Student: The target is restriction endonuclease subunit S from Mycoplasmoides pneumoniae.

Target sequence: MKDICEASHGREINTKYLRENQGIYPVYSSATSNEGEMGRIKTYDFDGEYVTWTTRWSYAGSIYYRNGKFSASSNCGILKVLNKEINPKFLAYALKKEAKKFVNTTSAIPILRTQKVVEIPIDFPP

Starting minibinder: QFDKNILNEAREIVRNRNFKFKSVLKQEKIISKLLKQDPDHQLVRDAMDEINKAKSASGEERKIQTSKARQFIWFFVKEAMQ

All structures and outcomes here are computed predictions, with no binding measured.

What does R70I do?

Tutor: It scores far below the starting design, our reference. Binder Arg70, on helix 4, hydrogen-bonds to the backbone of target Pro126. Isoleucine's side chain cannot donate that bond and finds no lasting contact, which probably explains the drop.

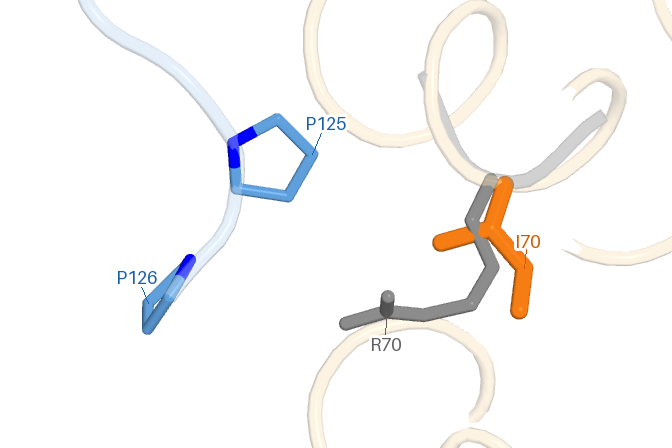
R70I near target Pro125 and Pro126, with the old side chain gray, the new one orange and target residues blue. Throughout, dashed lines are the polar contacts of just the one model drawn; the text counts only contacts that most of the models share.

Student: How about K68L?

Tutor: It is predicted to bind much more weakly. On helix 4, leucine lies against target Asn87 as lysine does, but binder Glu50 loses its hydrogen bond to Asn87, and binder Ile64 leaves target Lys84. This polar loop may disfavor a purely hydrocarbon neighbor.

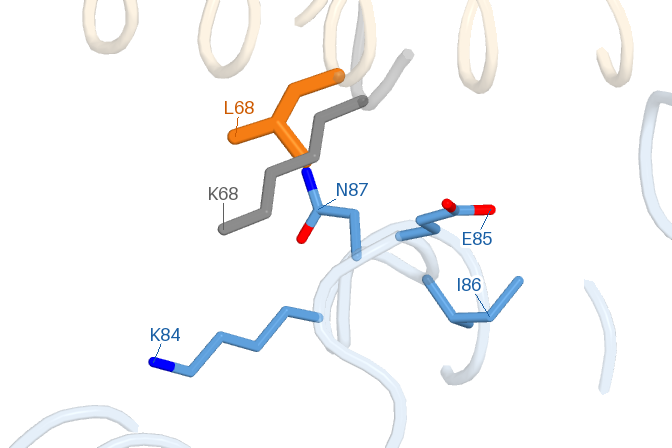
K68L beside the target loop from Lys84 to Asn87.

Student: And W74Y?

Tutor: It underperforms badly in silico. Binder Trp74, on helix 4, covers target Phe90, Asp123, Phe124 and Pro125. Tyrosine gives up Phe90, reaches Pro126 and hydrogen-bonds to Asp123. Despite that bond, a hydroxyl may suit this largely nonpolar patch poorly.

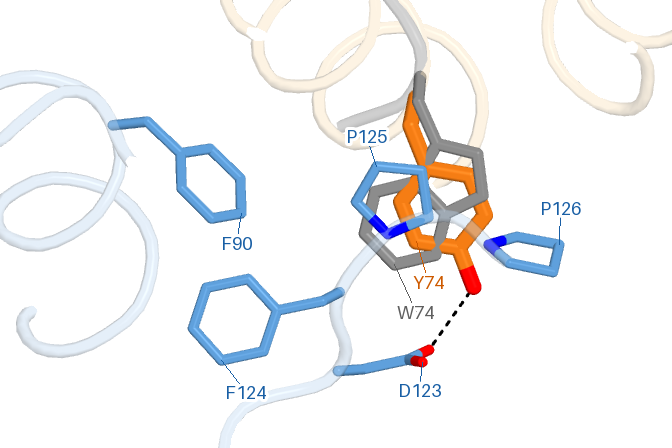
W74Y with target Phe90 and Asp123 through Pro126.

Student: What happens with R15L+K68L+F72L+W74V?

Tutor: This variant scores far below the reference. The binder shifts on the target. Its Leu72 keeps target Phe90 and Tyr93 but lacks Phe72's contacts with Asn87 and Lys89, while its Val74 retains only target Pro125. Shrinking both aromatic side chains plausibly hurts, though the substitutions cannot be judged separately.

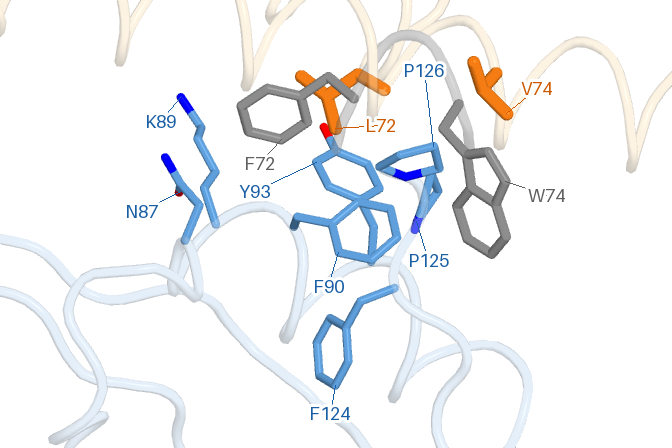
F72L and W74V near target Phe90, Tyr93 and Pro125.

Student: And E60Q+I64L+R70A+F75E?

Tutor: It is expected to be a much weaker binder. Binder Phe75, on helix 4, rests against target Phe90, Tyr93, Ala94 and Lys97. Glutamate forms a salt bridge with Lys97 but loses Ala94 and puts a charge beside aromatic rings. Binder Ala70 also lacks the bond to target Pro126. Either change could contribute.

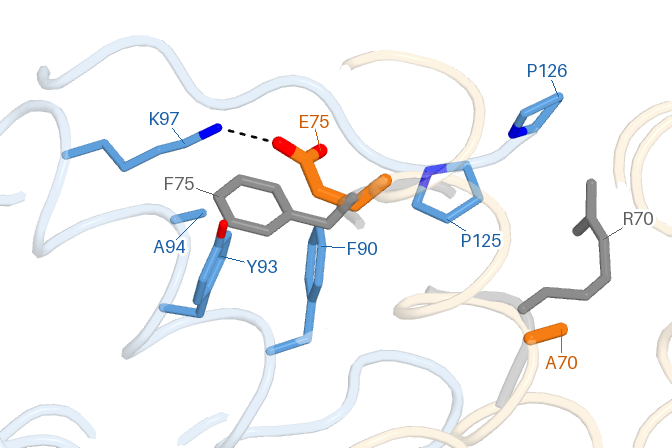
F75E and R70A with target Phe90, Tyr93, Lys97 and Pro126.

Student: How does F72Y fare?

Tutor: It underperforms in silico. Tyrosine preserves the ring's contacts with target Asn87, Lys89, Phe90 and Tyr93 and adds a hydrogen bond to Asn87. However, binder Glu50 loses its own bond there, and binder Trp74 leaves target Phe90. Accommodating the hydroxyl seems to disturb its neighbors.

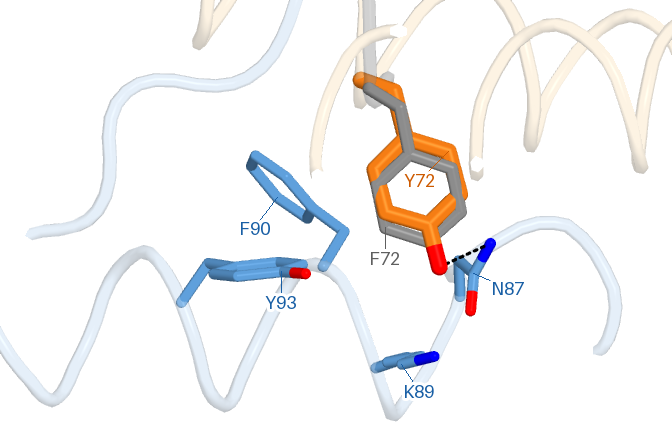
F72Y among target Asn87, Lys89, Phe90 and Tyr93.

Student: What about W74M?

Tutor: It scores about level with the reference, so binder Trp74 stays. Methionine touches only target Pro126, abandoning the patch that tryptophan covers. The contacts don't explain why that costs so little.

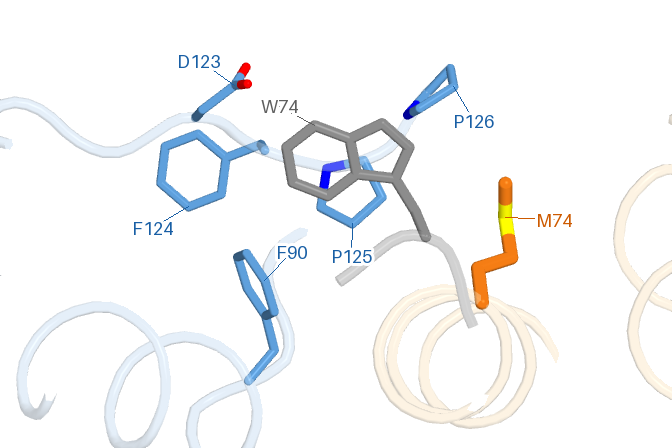
W74M near target Phe90 and Asp123 through Pro126.

Student: And Q42W?

Tutor: By the model, it is less likely to bind. Binder Gln42, on helix 3, only grazes target Lys89 and Tyr93. Tryptophan settles against Tyr93, but binder Glu50 loses its bond to target Asn87, perhaps because the bulky ring nudges the helix.

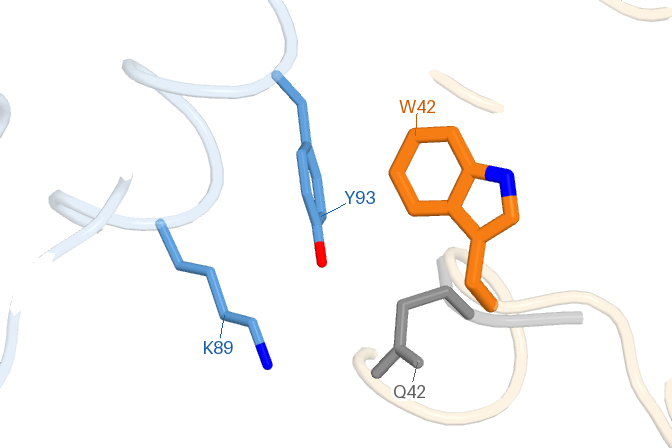
Q42W beside target Lys89 and Tyr93.

Student: What comes of R17H+D46Q+Q71L+E79W?

Tutor: It scores far below the reference. The model cannot place it reliably, so its contacts are unknown. In the reference, binder Arg17, Asp46 and Glu79 form salt bridges with target Glu85, Lys89 and Lys97 respectively, and binder Gln71 hydrogen-bonds to the target backbone. The substitutions remove those charges and that amide together, so none can be singled out.

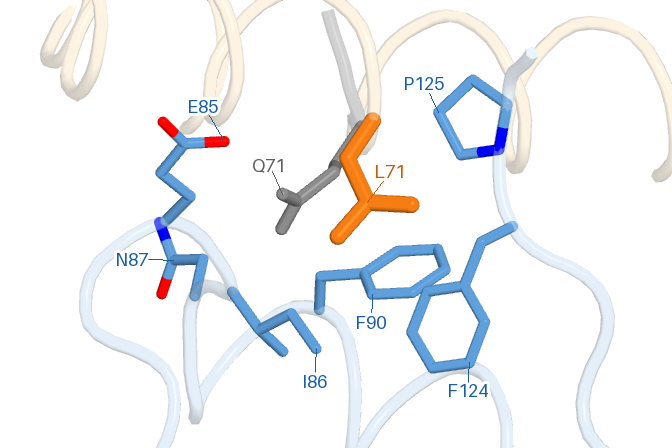
Q71L, with the variant laid onto the reference pose, near target Glu85, Asn87 and Phe90.

Student: How about Q42F?

Tutor: Predicted binding is essentially unchanged, and the reference stands. Phenylalanine turns a glancing contact with target Tyr93 into packing and disturbs nothing else. Extra contact at this edge apparently adds little.

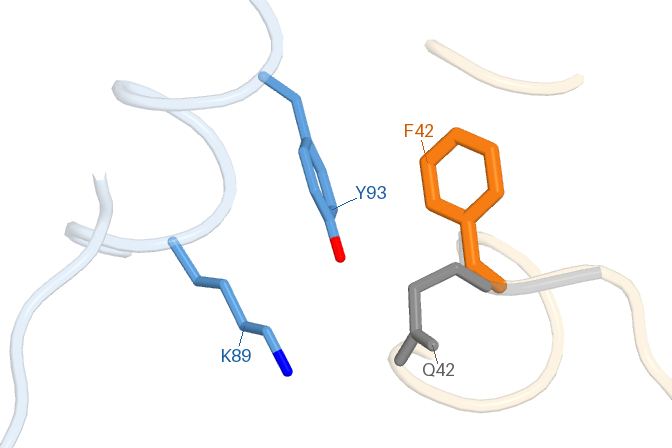
Q42F beside target Lys89 and Tyr93.

Student: And Q71G?

Tutor: It is predicted to bind far more weakly. Binder Gln71 hydrogen-bonds to the backbone of target Glu85 and Asn87 while nestling against Ile86, Phe90 and Pro125. Glycine merely brushes the last two. Losing that anchor is the likely cause, and glycine may also loosen helix 4.

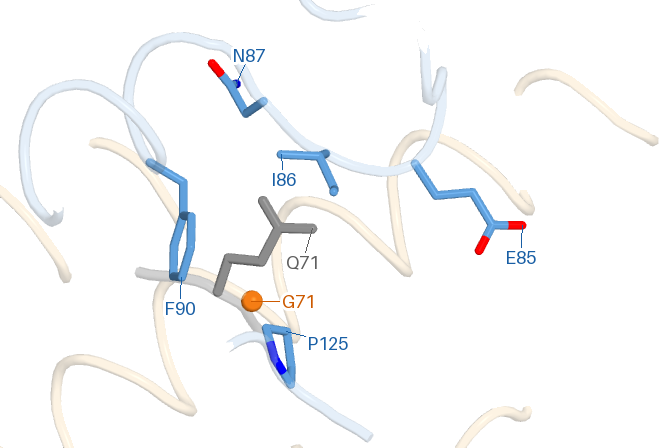
Q71G with target Glu85, Ile86, Asn87, Phe90 and Pro125.

Student: What does L43Q+D46N+I64F+E79A do?

Tutor: It underperforms by a wide margin in silico. Binder Phe64 reaches target Glu85 as well as Lys84, but binder Asn46 and Ala79 make no stable contact, so the salt bridges to target Lys89 and Lys97 disappear. Those losses may outweigh the added packing, although this variant doesn't isolate them.

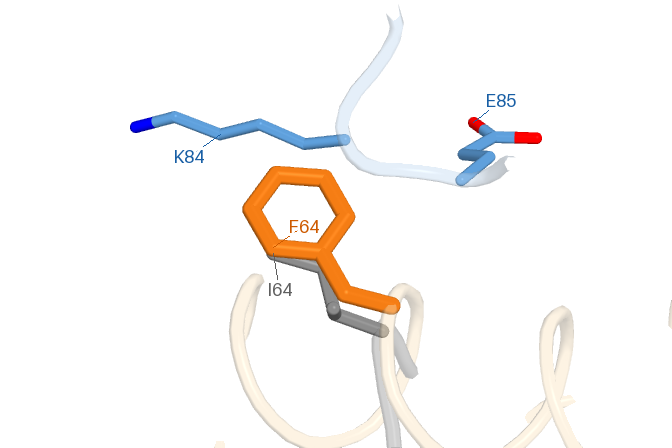
I64F next to target Lys84 and Glu85.

Student: And W74K?

Tutor: The model finds it much less likely to bind. No dependable arrangement of the complex emerges. A charged tip is presumably unwelcome where tryptophan covers target Phe90, Phe124 and Pro125, even with Asp123 nearby.

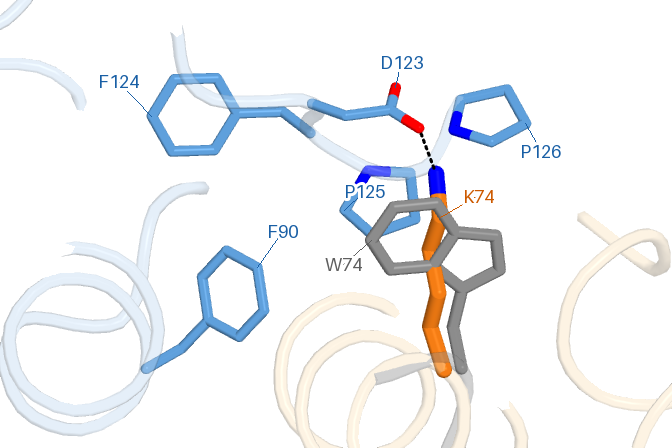
W74K with target Phe90 and Asp123 through Pro126.

Student: How does L43R compare?

Tutor: It scores below the reference. Binder Leu43, on helix 3, leans on target Tyr93. Arginine does too, but binder Trp74 loses target Phe90. A compact hydrophobic side chain may fit against Tyr93 better than a long, charged one.

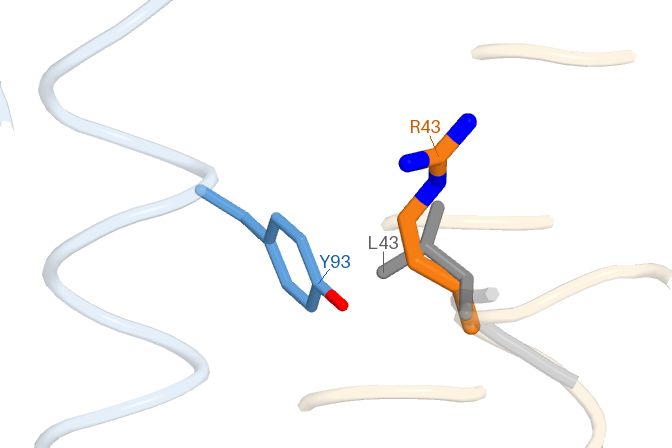
L43R beside target Tyr93.

Student: And L43A?

Tutor: This is also expected to be a weaker binder. Alanine hardly reaches target Tyr93, and binder Gln71 slips off target Ile86. Being nonpolar seems insufficient here without leucine's reach.

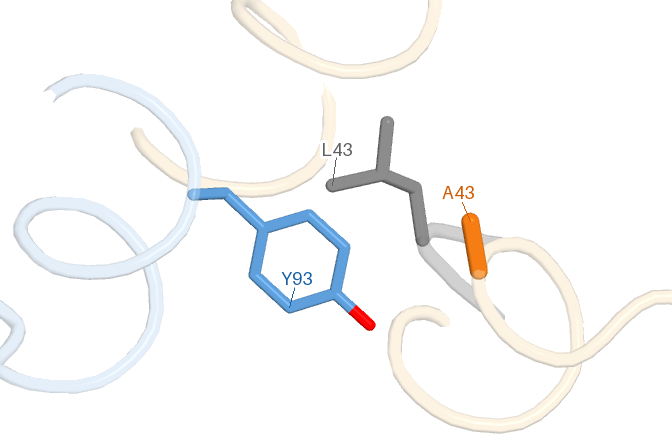
L43A beside target Tyr93.

Student: What about K68Q?

Tutor: It outperforms the starting design in silico and becomes the reference. Where binder Lys68 simply lies against target Asn87, glutamine hydrogen-bonds to Asn87 and the Lys84 backbone and also touches Ile86. Its amide can both donate and accept hydrogen bonds, which probably suits this loop.

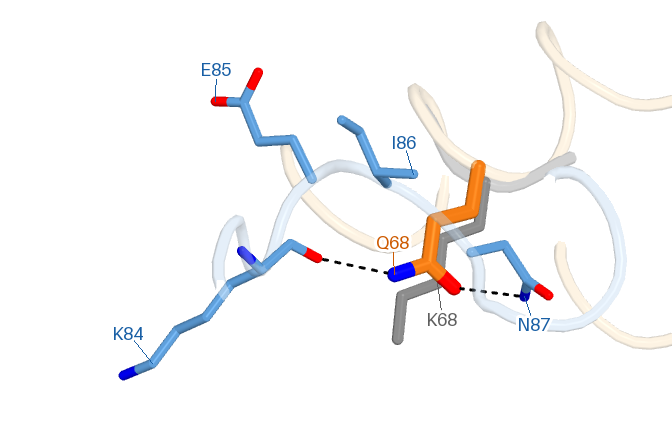
K68Q along target Lys84 through Asn87.

Student: And Q68Y?

Tutor: It is predicted to bind more tightly still, so Tyr68 is carried forward. Tyrosine keeps the bond to the backbone of target Lys84 and packs against Glu85 and Asn87, while losing the hydrogen bond to Asn87. Given leucine's result, this position seems to favor packing combined with a polar tip.

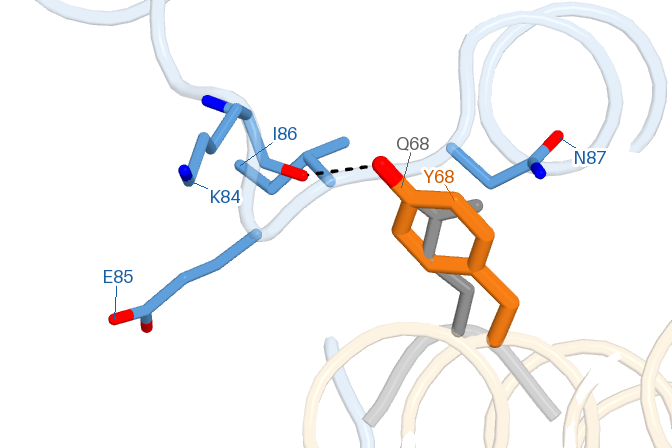
Q68Y along target Lys84 through Asn87.

Student: What does W74M do on this background?

Tutor: It scores below the Tyr68 reference, so tryptophan remains. Methionine now keeps target Phe90, Asp123, Phe124 and Pro125, while binder Arg17, in a loop, loses a bond to the backbone of target Pro126. The contacts offer no clear explanation, but a substitution that is neutral in one design can evidently cost in another.

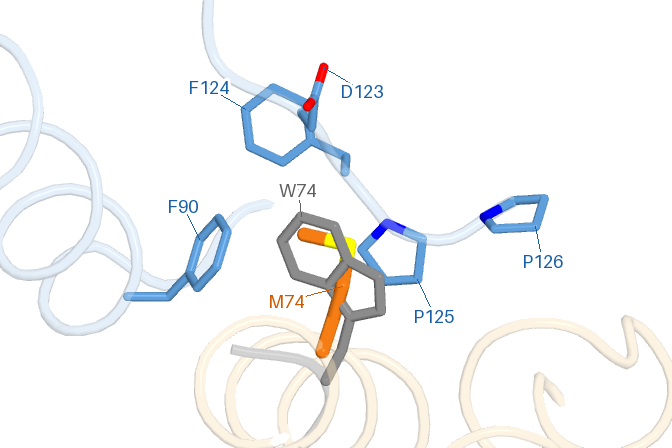
W74M amid target Phe90 and Asp123 through Pro126.

Student: And R15L+E50A+Y68K+F72M?

Tutor: It scores above the reference and replaces it. Binder Leu15, on helix 1, meets target Pro126, where arginine has no steady contact. Binder Ala50, like the glutamate it replaces, only skims target Asn87. The restored binder Lys68 loses the bond to target Lys84 but lies along Glu85, Ile86 and Asn87, with a backbone hydrogen bond to Asn87. Binder Met72 keeps target Lys89, Phe90 and Tyr93 and releases Asn87.

Binder Ser67 also gains a bond to the backbone of target Glu85. Flexible methionine may let helix 4 settle differently, but the gain belongs to the whole set.

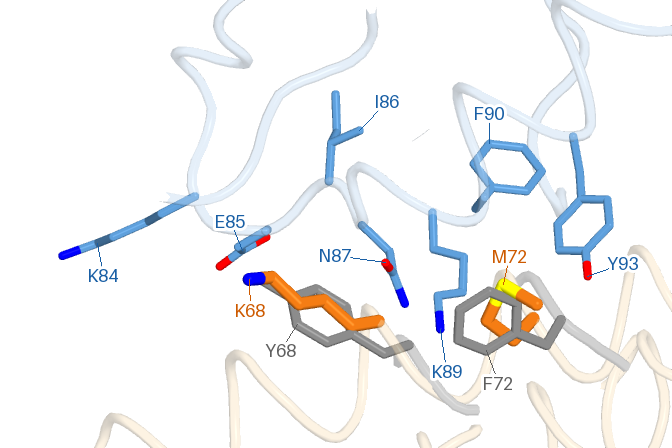
Y68K and F72M near target Lys84 through Asn87, Lys89, Phe90 and Tyr93.

Student: Which design is best overall?

Tutor: That variant, which is expected to be a far stronger binder than the start. It carries R15L+E50A+F72M, with position 68 back at lysine.

Its sequence: QFDKNILNEAREIVLNRNFKFKSVLKQEKIISKLLKQDPDHQLVRDAMDAINKAKSASGEERKIQTSKARQMIWFFVKEAMQ

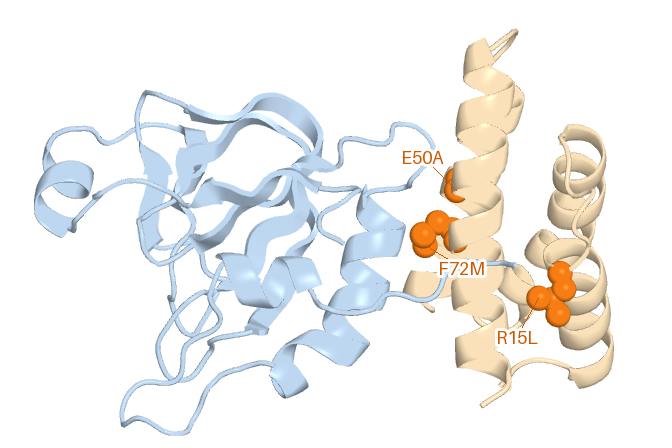
The final complex, with the target pale blue, the binder pale orange and side chains that differ from the start as orange spheres.

Student: What does this target want from a binder?

Tutor: The predictions favor a hydrophobic face on helix 4, with binder Met72, Trp74 and Phe75 around target Phe90 and Tyr93, supported by Leu43 from helix 3. They also favor hydrogen bonds to the target's loop backbone from binder Arg70 and Gln71. At binder position 68, a polar tip appears useful: tyrosine leads among single substitutions, though the best design has lysine. Binder Asp46 and Glu79 pair with target Lys89 and Lys97, but their value, like that of binder Leu15, Ala50 and Met72, is inferred only from combined changes.

In the binder, the predictions argue against isoleucine at 70, glycine at 71, leucine at 68, tyrosine at 72, tyrosine or lysine at 74, and alanine or arginine at 43. Methionine at 74 and aromatic rings at 42 are neutral at best.